Engineer: The target is holo-[acyl-carrier-protein] synthase from the Terrabacteria group: MIIGVGIDVVDIARFGETLHRTPALLDRLFTEEERGLGIASLAARFATKEALAKALGAPVGLHWTDARVVTNDDGKPSLEIGGSVQARANDLGVDSFHVSMSHDAGVASAIVIAEG

The starting nanobody, numbered sequentially along the chain, is: QVQLVETGGGLVQPGGSLRLSCTASGFTFSDYFMNWVRQAPGKGLEWLSGIDDDGSSAYYADSVKGRFTISRDNAKNTLYLQMNSLQPDDTAVYFCAKADRLGKPVTEGDKGAIWGQGTQVTVSS

Computed backbone of the complex, before any changes:
């Protein structure tokens, strides 16, 4: 049963400018495993985390580093969650997520579907 | 297994050109900012150039700006460095590198950085 759906869109150039102006934001938004990615890829991961929050009902108190986007050898994305994100998913009865993300034409986009 | 393999080095006369290639495997190459660095004999690592994941922005050290051009072909998992107007001071082992943090220069102390075995470039009369 679908419990929530979230979609988000990020302007890649503006996101890159924000990270340049505020380098500490990289640490606040991304895990160590994510921080080596390029700007377009980081923008897509940020869009995914925003979409995840929306799929979980946009609660207060989610920590950005409690979710990590991982990809398999074919480039298929999935979510690793813990902490505040896992707690919210448990409260809603969510036991799995579906993720798609893309970047093209200066825009990164993502959709997250929460199932339970 | 993450691997980076540099090729295209060799002996060239001053003023000459070389094109280096770096083939990546074991990770999603198209997601990462990539770098070229070099190490001259008896010297530390020198960062030369970097390029964003989609190839839209490229960055250069002052020592190579205008002479070297970084590019990438994400369909081939390959990073390139076109080197023109080579000087004897460009003699070094050249490495491509994947850093652990965007915006951080790749250095010998960078524990999360991954680089290949390198390719020797020698500029001599």
């Amino acid at each position: 049963m679908i419990i929530g759906v979230g979609i988000d869109v990020v302007d890649i150039a503006r996101f890159g400018e924000t990270l340049h102006r505020t380098p500490a934001l990289l640490d606040r938004l991304f895990t160590e495993e994510e921080r080596g990615l390029g700007i377009a890829s980081l923008a897509a991961r940020f869009a995914t985390k925003e979409a995840l929050a929306k799929a979980l009902g946009a609660p207060v108190g989610l920590h950005w580093t409690d979710a990590r986007v991982v990809t398999n050898d074919d480039g298929k994305p999935s979510l690793e969650i813990g902490g505040s994100v896992q707690a919210r998913a448990n409260d809603l009865g969510v036991d799995s997520f579906h993720v798609s993300m893309s970047h093209d034409a200066g825009v990164a986009s993502a959709i997250v579907i929460a199932e339970g | 297994q993450v691997q980076l393999v540099e090729t295209g080095g060799g002996l060239v006369q001053p003023g000459g050109s070389l094109r280096l290639s770096c083939t990546a495997s074991g990770f999603t190459f198209s997601d990462y900012f990539m770098n070229w660095v070099r190490q001259a004999p008896g010297k530390g690592l020198e960062w030369l150039s970097g390029i964003d994941d989609d190839g839209s922005s490229a960055y250069y050290a002052d020592s190579v700006k205008g002479r070297f051009t970084i590019s990438r072909d994400n369909a081939k998992n390959t990073l390139y460095l076109q080197m023109n107007s080579l000087q004897p001071d460009d003699t070094a082992v050249y490495f491509c590198a994947k850093a652990d943090r965007l915006g951080k220069p790749v250095t010998e102390g960078d524990k999360g950085a991954i680089w290949g075995q390198g390719t020797q470039v020698t500029v001599s009369s």

Analyst: All structures and effects on binding here are computed rather than measured, with each candidate judged by how a model scores its interface.

Engineer: What does R to H at position 101, in the nanobody's CDR3, do?

Analyst: It is predicted to be damaging. The binder's R101 lies against target L26 and forms a salt bridge with target D27, despite the like charge of target R35 nearby. With histidine, the model cannot place the binder reliably. A shorter, mostly neutral side chain probably cannot replace that bridge. The starting sequence remains the working design.

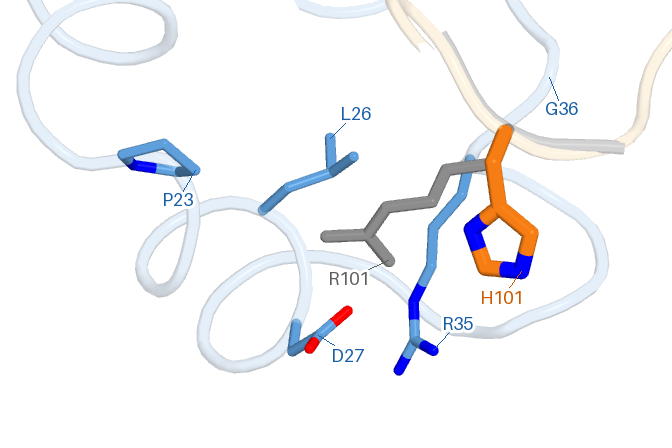
R to H at position 101, with the old side chain gray, the new one orange, and target residues including L26, D27 and R35 blue. Only one of the repeated predictions is pictured each time, with dashes for its possible hydrogen bonds; the text follows the consensus of the predictions, so the two can differ.

Engineer: And next door, L to F at position 102?

Analyst: That swap is predicted to be tolerated, leaving things about level. Leucine touches target I39 and shares a backbone hydrogen bond with target R35. Phenylalanine keeps both and also reaches target L19, H20, L26 and L42. The contacts don't explain why the wider packing brings no gain. The working design keeps leucine.

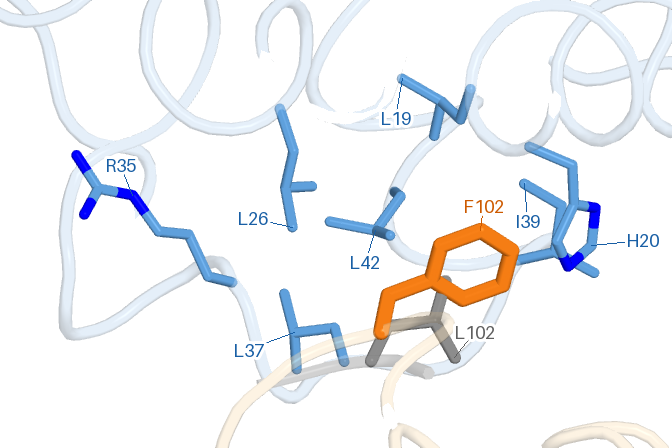
L to F at position 102, among target L19, H20, L26, I39 and L42.

Engineer: How about R to E at position 101?

Analyst: This candidate is inferior by the score and is set aside. It has no dependable bound arrangement, so its contacts are unknown. Where arginine pairs with target D27, glutamate would bring two negative charges together, a plausible cause.

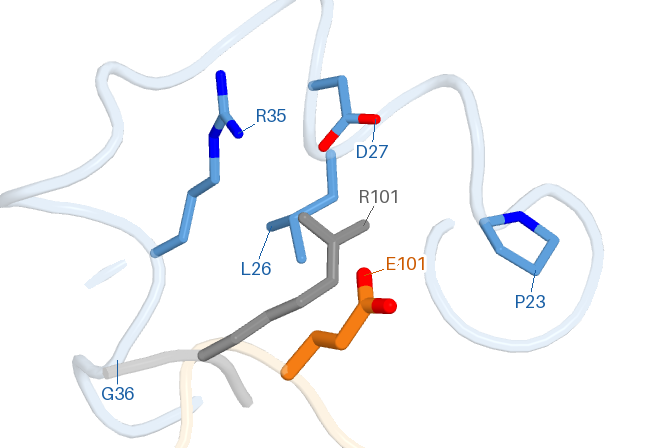
R to E at position 101, near target L26, D27 and R35.

Engineer: In CDR1, what comes of F to A at position 33?

Analyst: It is predicted to be advantageous, and A33 enters the working design. Phenylalanine only grazes the target loop of G36, L37 and G38, and alanine just brushes G38. Removing a bulky ring that contributes little may let its neighbours settle against the loop, though the contacts don't establish that.

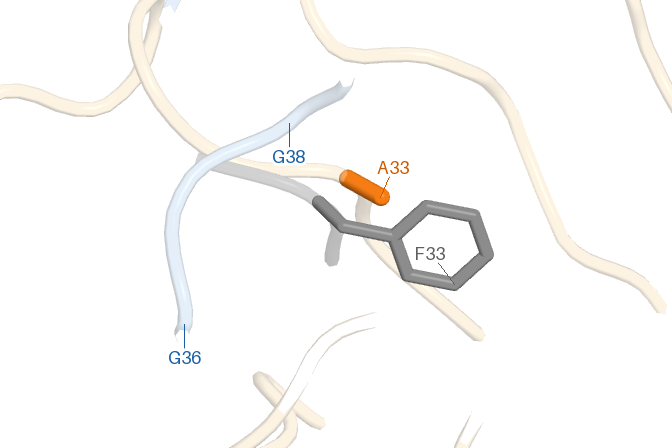
F to A at position 33, beside target G36 and G38.

Engineer: On that background, what about L to Y at position 102?

Analyst: Tyrosine is superior by the score and is carried forward. Leucine here rests on target I39 and L42. Tyrosine retains those and the backbone bond to target R35, and extends to target L19 and H20. A ring with a polar tip may suit this largely hydrophobic patch between helices, since phenylalanine's plain ring brings no gain in the starting design.

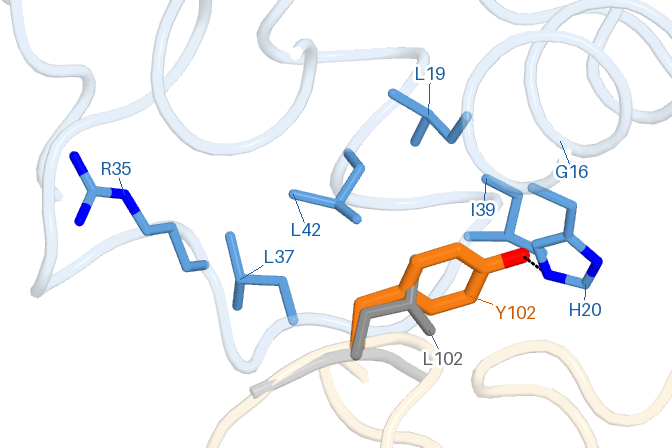
L to Y at position 102, with target L19, H20, I39 and L42.

Engineer: What happens with R to D at position 101?

Analyst: The prediction is that it is severely damaging, so arginine stays. The model finds no trustworthy way to dock this candidate. Aspartate is probably too short to cover target L26 as arginine does, and its charge would repel target D27.

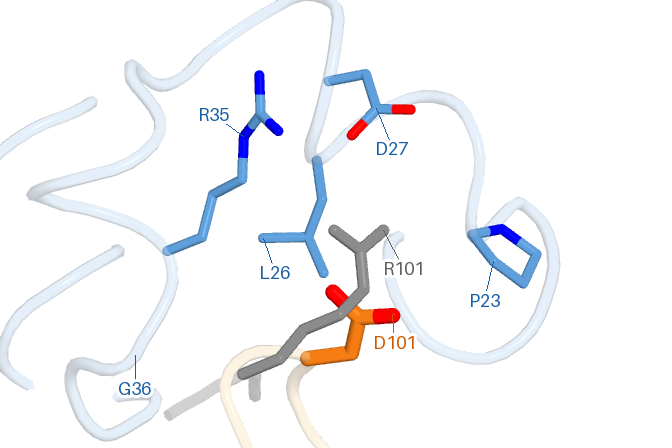
R to D at position 101, alongside target L26, D27 and R35.

Engineer: In CDR2, how does D to F at position 53 fare?

Analyst: It is far inferior by the score and is dropped. The binder's D53 sits against target G38 and A40, hydrogen bonding to the backbone of A40 and S41 and to the S41 side chain. A small carboxylate suits the start of a helix, where backbone NH groups are exposed. Phenylalanine cannot accept those bonds, which may be why the binder's placement becomes uncertain.

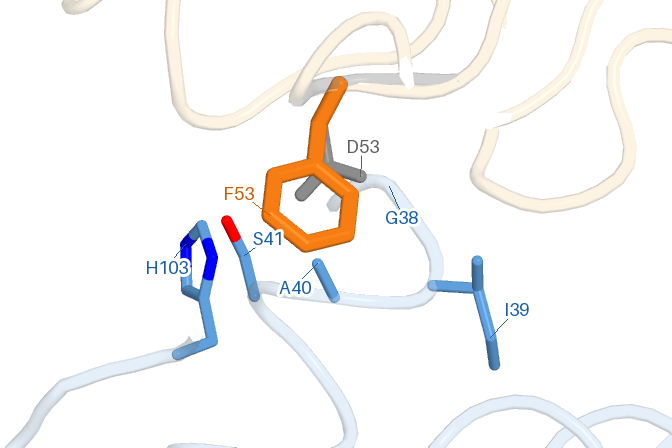
D to F at position 53, laid onto the earlier design's pose beside target G38, A40 and S41.

Engineer: Suppose the swap is R to M at position 101.

Analyst: That is predicted to be strongly damaging, and the working design is unchanged. Methionine still lies against target L26, but the salt bridge to target D27 is gone. Keeping the packing and removing the like charge near target R35 evidently do not compensate, which points to the bridge as arginine's main contribution.

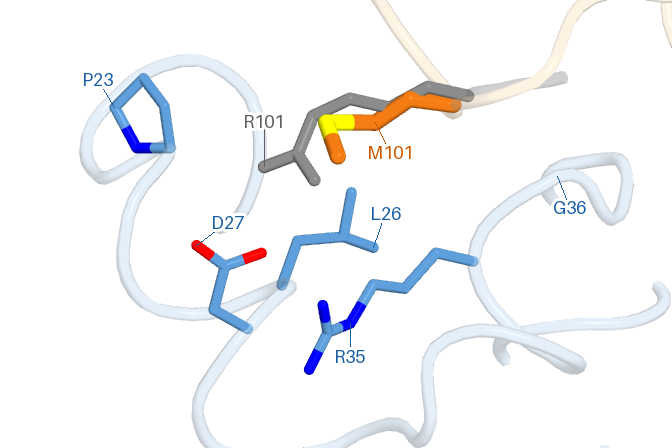
R to M at position 101, with target P23, L26, D27 and R35.

Engineer: What about Y to R at position 32, in CDR1?

Analyst: By the score it is inferior, so Y32 stays. Tyrosine covers target G36 and L37. Arginine touches both and adds a hydrogen bond to the G36 backbone, but the binder's D31 loses its backbone hydrogen bond to target S41. A flat ring may seat this stretch of CDR1 better than a flexible, charged chain.

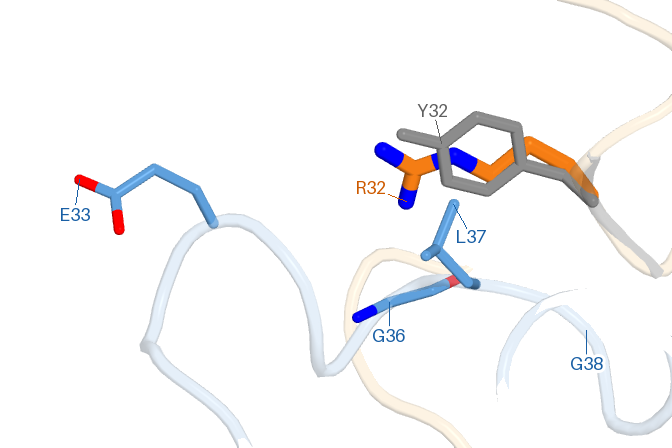
Y to R at position 32, near target E33, G36 and L37.

Engineer: Take two together: D to E at position 31 in CDR1, and E to P at position 108 in CDR3.

Analyst: The pair is predicted to be advantageous, and both join the working design. Like aspartate, E31 touches target L37 and S41, shares a backbone bond with target G38 and forms a salt bridge with target R45, though the hydrogen bonds to S41 disappear. Position 108 has no lasting contact with the target before or after. Glutamate might reach R45 more comfortably, or proline might stiffen CDR3, but neither swap can be credited alone.

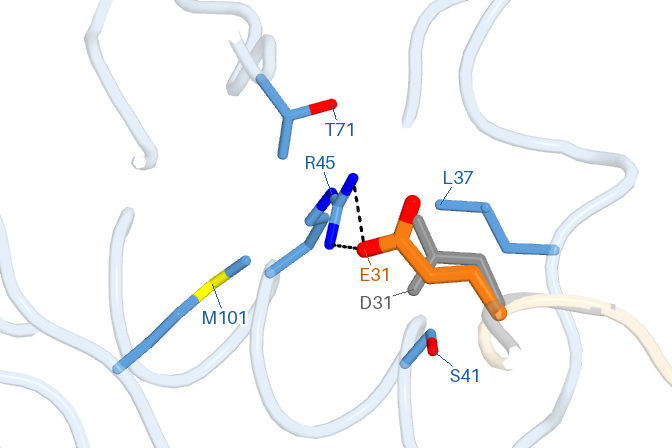
D to E at position 31, with target L37, S41, R45 and T71.

Engineer: How does Y to F at position 102 compare now?

Analyst: Phenylalanine is inferior by the score and is not kept. It preserves tyrosine's contacts with target L19, I39 and L42 and the backbone bond to R35, and even adds target H20 and L26. The hydroxyl therefore seems to matter, although no hydrogen bond from it to the target appears that would explain why.

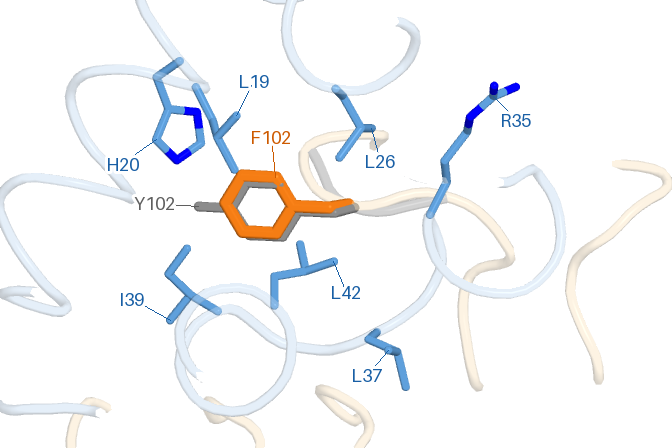
Y to F at position 102, amid target L19, H20, L26, I39 and L42.

Engineer: And Y to T at position 102?

Analyst: Threonine is predicted to be highly damaging, so tyrosine remains. It holds the backbone bond to target R35 and touches target L26 and L42, but gives up L19 and I39. Elsewhere, the binder's D100 and R101 gain hydrogen bonds to the backbone of target G36 and P23, respectively. Meanwhile, binder E31 leaves target L37, and binder D53 loses a bond it makes to the target I39 backbone in the working design. A small side chain probably underfills the patch and lets the interface shift.

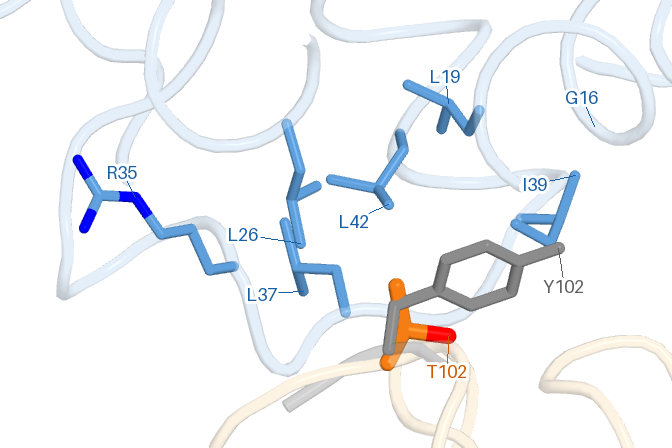
Y to T at position 102, with target L19, L26, I39 and L42.

Engineer: What does D to L at position 53 give?

Analyst: A candidate that is much inferior by the score and goes no further. Aspartate bonds to the backbone of target I39, A40 and S41, plus the S41 side chain, whereas leucine yields no reliable complex. Leucine has a similar branched shape, so the likely problem is the missing hydrogen bond acceptors, as with phenylalanine.

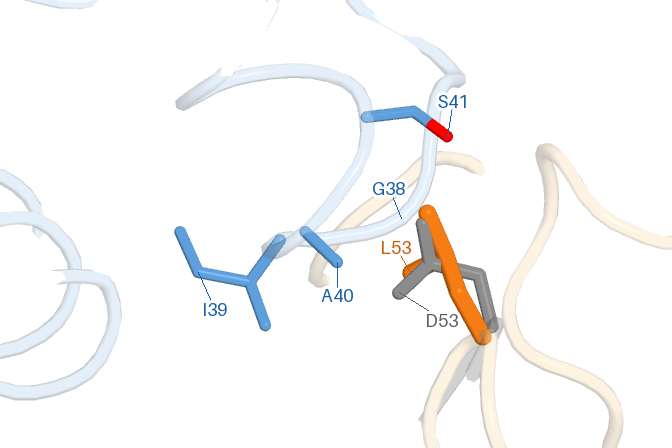
D to L at position 53, superimposed on the earlier design's pose near target I39, A40 and S41.

Engineer: What about D to E at position 54, in CDR2, combined with Y to F at position 102?

Analyst: Together they are predicted to be damaging, and neither is adopted. The binder's D54 touches target A40, while E54 also reaches target H103 and hydrogen bonds to it. F102 again adds target H20 and L26 to tyrosine's contacts. Since that swap is unfavorable alone, it could account for the result. The new bond at position 54 does not rescue it.

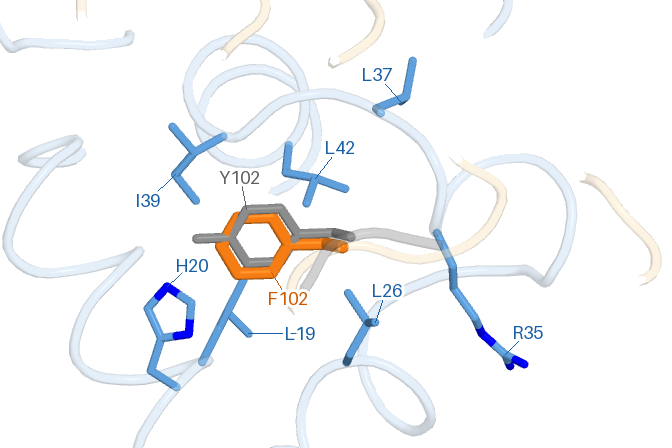
Y to F at position 102 in the paired candidate, near target L19, H20, L26 and I39.

Engineer: And Y to L at position 102, restoring the starting residue?

Analyst: The score makes it far inferior, so Y102 is retained. Leucine keeps the backbone bond to target R35 and the packing on target I39 and L42, but falls short of target L19. Threonine also misses L19 and fares badly, suggesting that reaching across the patch matters.

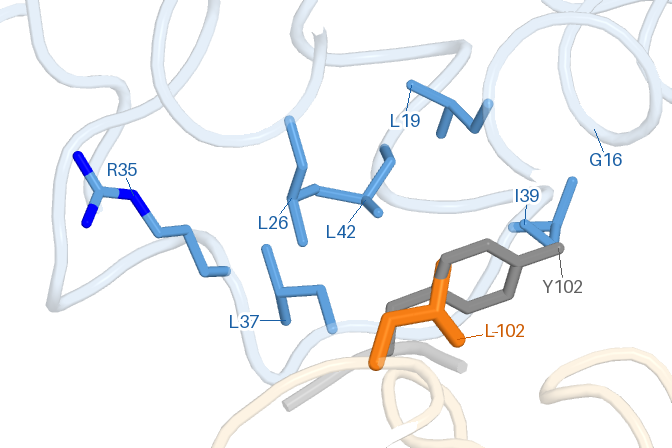
Y to L at position 102, beside target L19, I39 and L42.

Engineer: Also in CDR3, what is the effect of D to A at position 100?

Analyst: Alanine is superior by the score and becomes part of the working design. D100 shares a backbone bond with target G36 in the starting design, but by now it only skims target R35 and G36. Alanine lightly touches G36. These contacts don't explain the gain, though it may help to remove a charge that has no firm partner on the target.

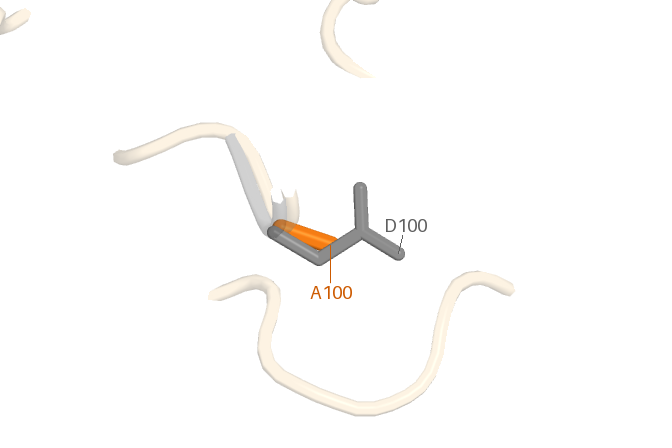
D to A at position 100, with no target residue close enough to be drawn.

Engineer: How do S to N at position 30, in CDR1, and Y to W at position 102 do together?

Analyst: They are predicted to be tolerated, with about the same result, so the working design stands. Serine and asparagine both make only glancing contact with target S41. Tryptophan keeps the backbone bond to target R35 and the packing on L19, I39 and L42, and adds target H20. As another large ring with a polar group, it may stand in for tyrosine, though its effect is not isolated here.

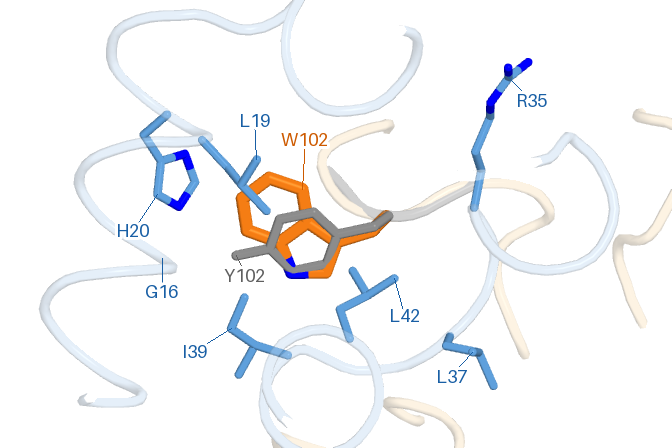
Y to W at position 102, among target L19, H20, I39 and L42.

Engineer: What about D to W at position 54?

Analyst: It is predicted to be very damaging, and aspartate stays. Tryptophan leaves target A40 and lies against target H103 and D104, while the binder's E31 gains a backbone hydrogen bond to target S41. The bulky ring may disturb how CDR2 sits at the start of the helix, but the contacts don't explain so large a drop.

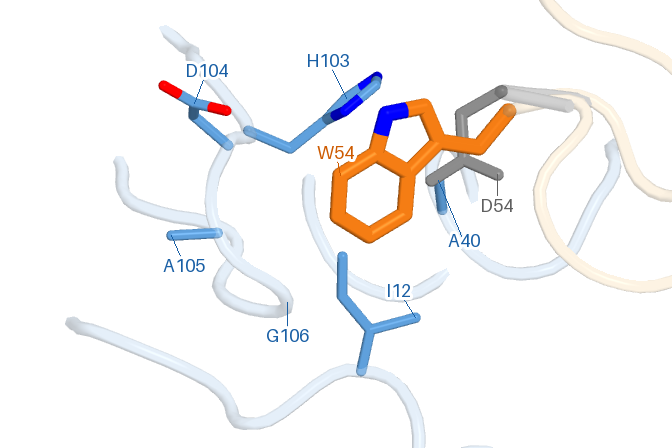
D to W at position 54, near target A40, H103 and D104.

Engineer: Which candidate ranks highest overall?

Analyst: The one carrying E31, A33, A100, Y102 and P108. It is far superior to the start by the score, and its interface is predicted with confidence. Its sequence is: QVQLVETGGGLVQPGGSLRLSCTASGFTFSEYAMNWVRQAPGKGLEWLSGIDDDGSSAYYADSVKGRFTISRDNAKNTLYLQMNSLQPDDTAVYFCAKAARYGKPVTPGDKGAIWGQGTQVTVSS

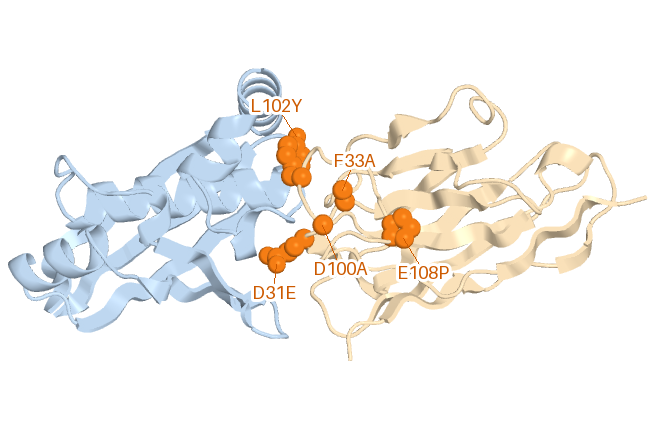
The whole final complex, with the target pale blue, the binder pale orange and the side chains that differ from the start as orange spheres.

Engineer: What does this target want from a binder?

Analyst: The predictions favor a binder that grips the target's G36 to G38 loop and the helices around it. In CDR3, they favor arginine at 101, lying on target L26 and pairing with D27. At 102 they favor a large aromatic with a polar group, spanning target L19, I39 and L42 while its backbone bonds to R35. Tyrosine has the best support, and tryptophan is a possible alternative.

In CDR2, they favor aspartate at 53, bonding to target I39, A40 and S41, with a compact residue such as aspartate at 54. In CDR1, tyrosine at 32 covers target G36 and L37, and an acidic residue at 31 pairs with target R45. In the final design, that glutamate also hydrogen bonds to target T71, though its benefit cannot be separated from that of P108. Alanine is favored over the starting residues at 33 and 100, where contact is marginal.

The predictions argue against neutral or acidic replacements at 101, hydrophobic residues at 53, smaller nonaromatic ones at 102, arginine at 32 and tryptophan at 54. They also caution against choosing a swap merely because it adds contacts.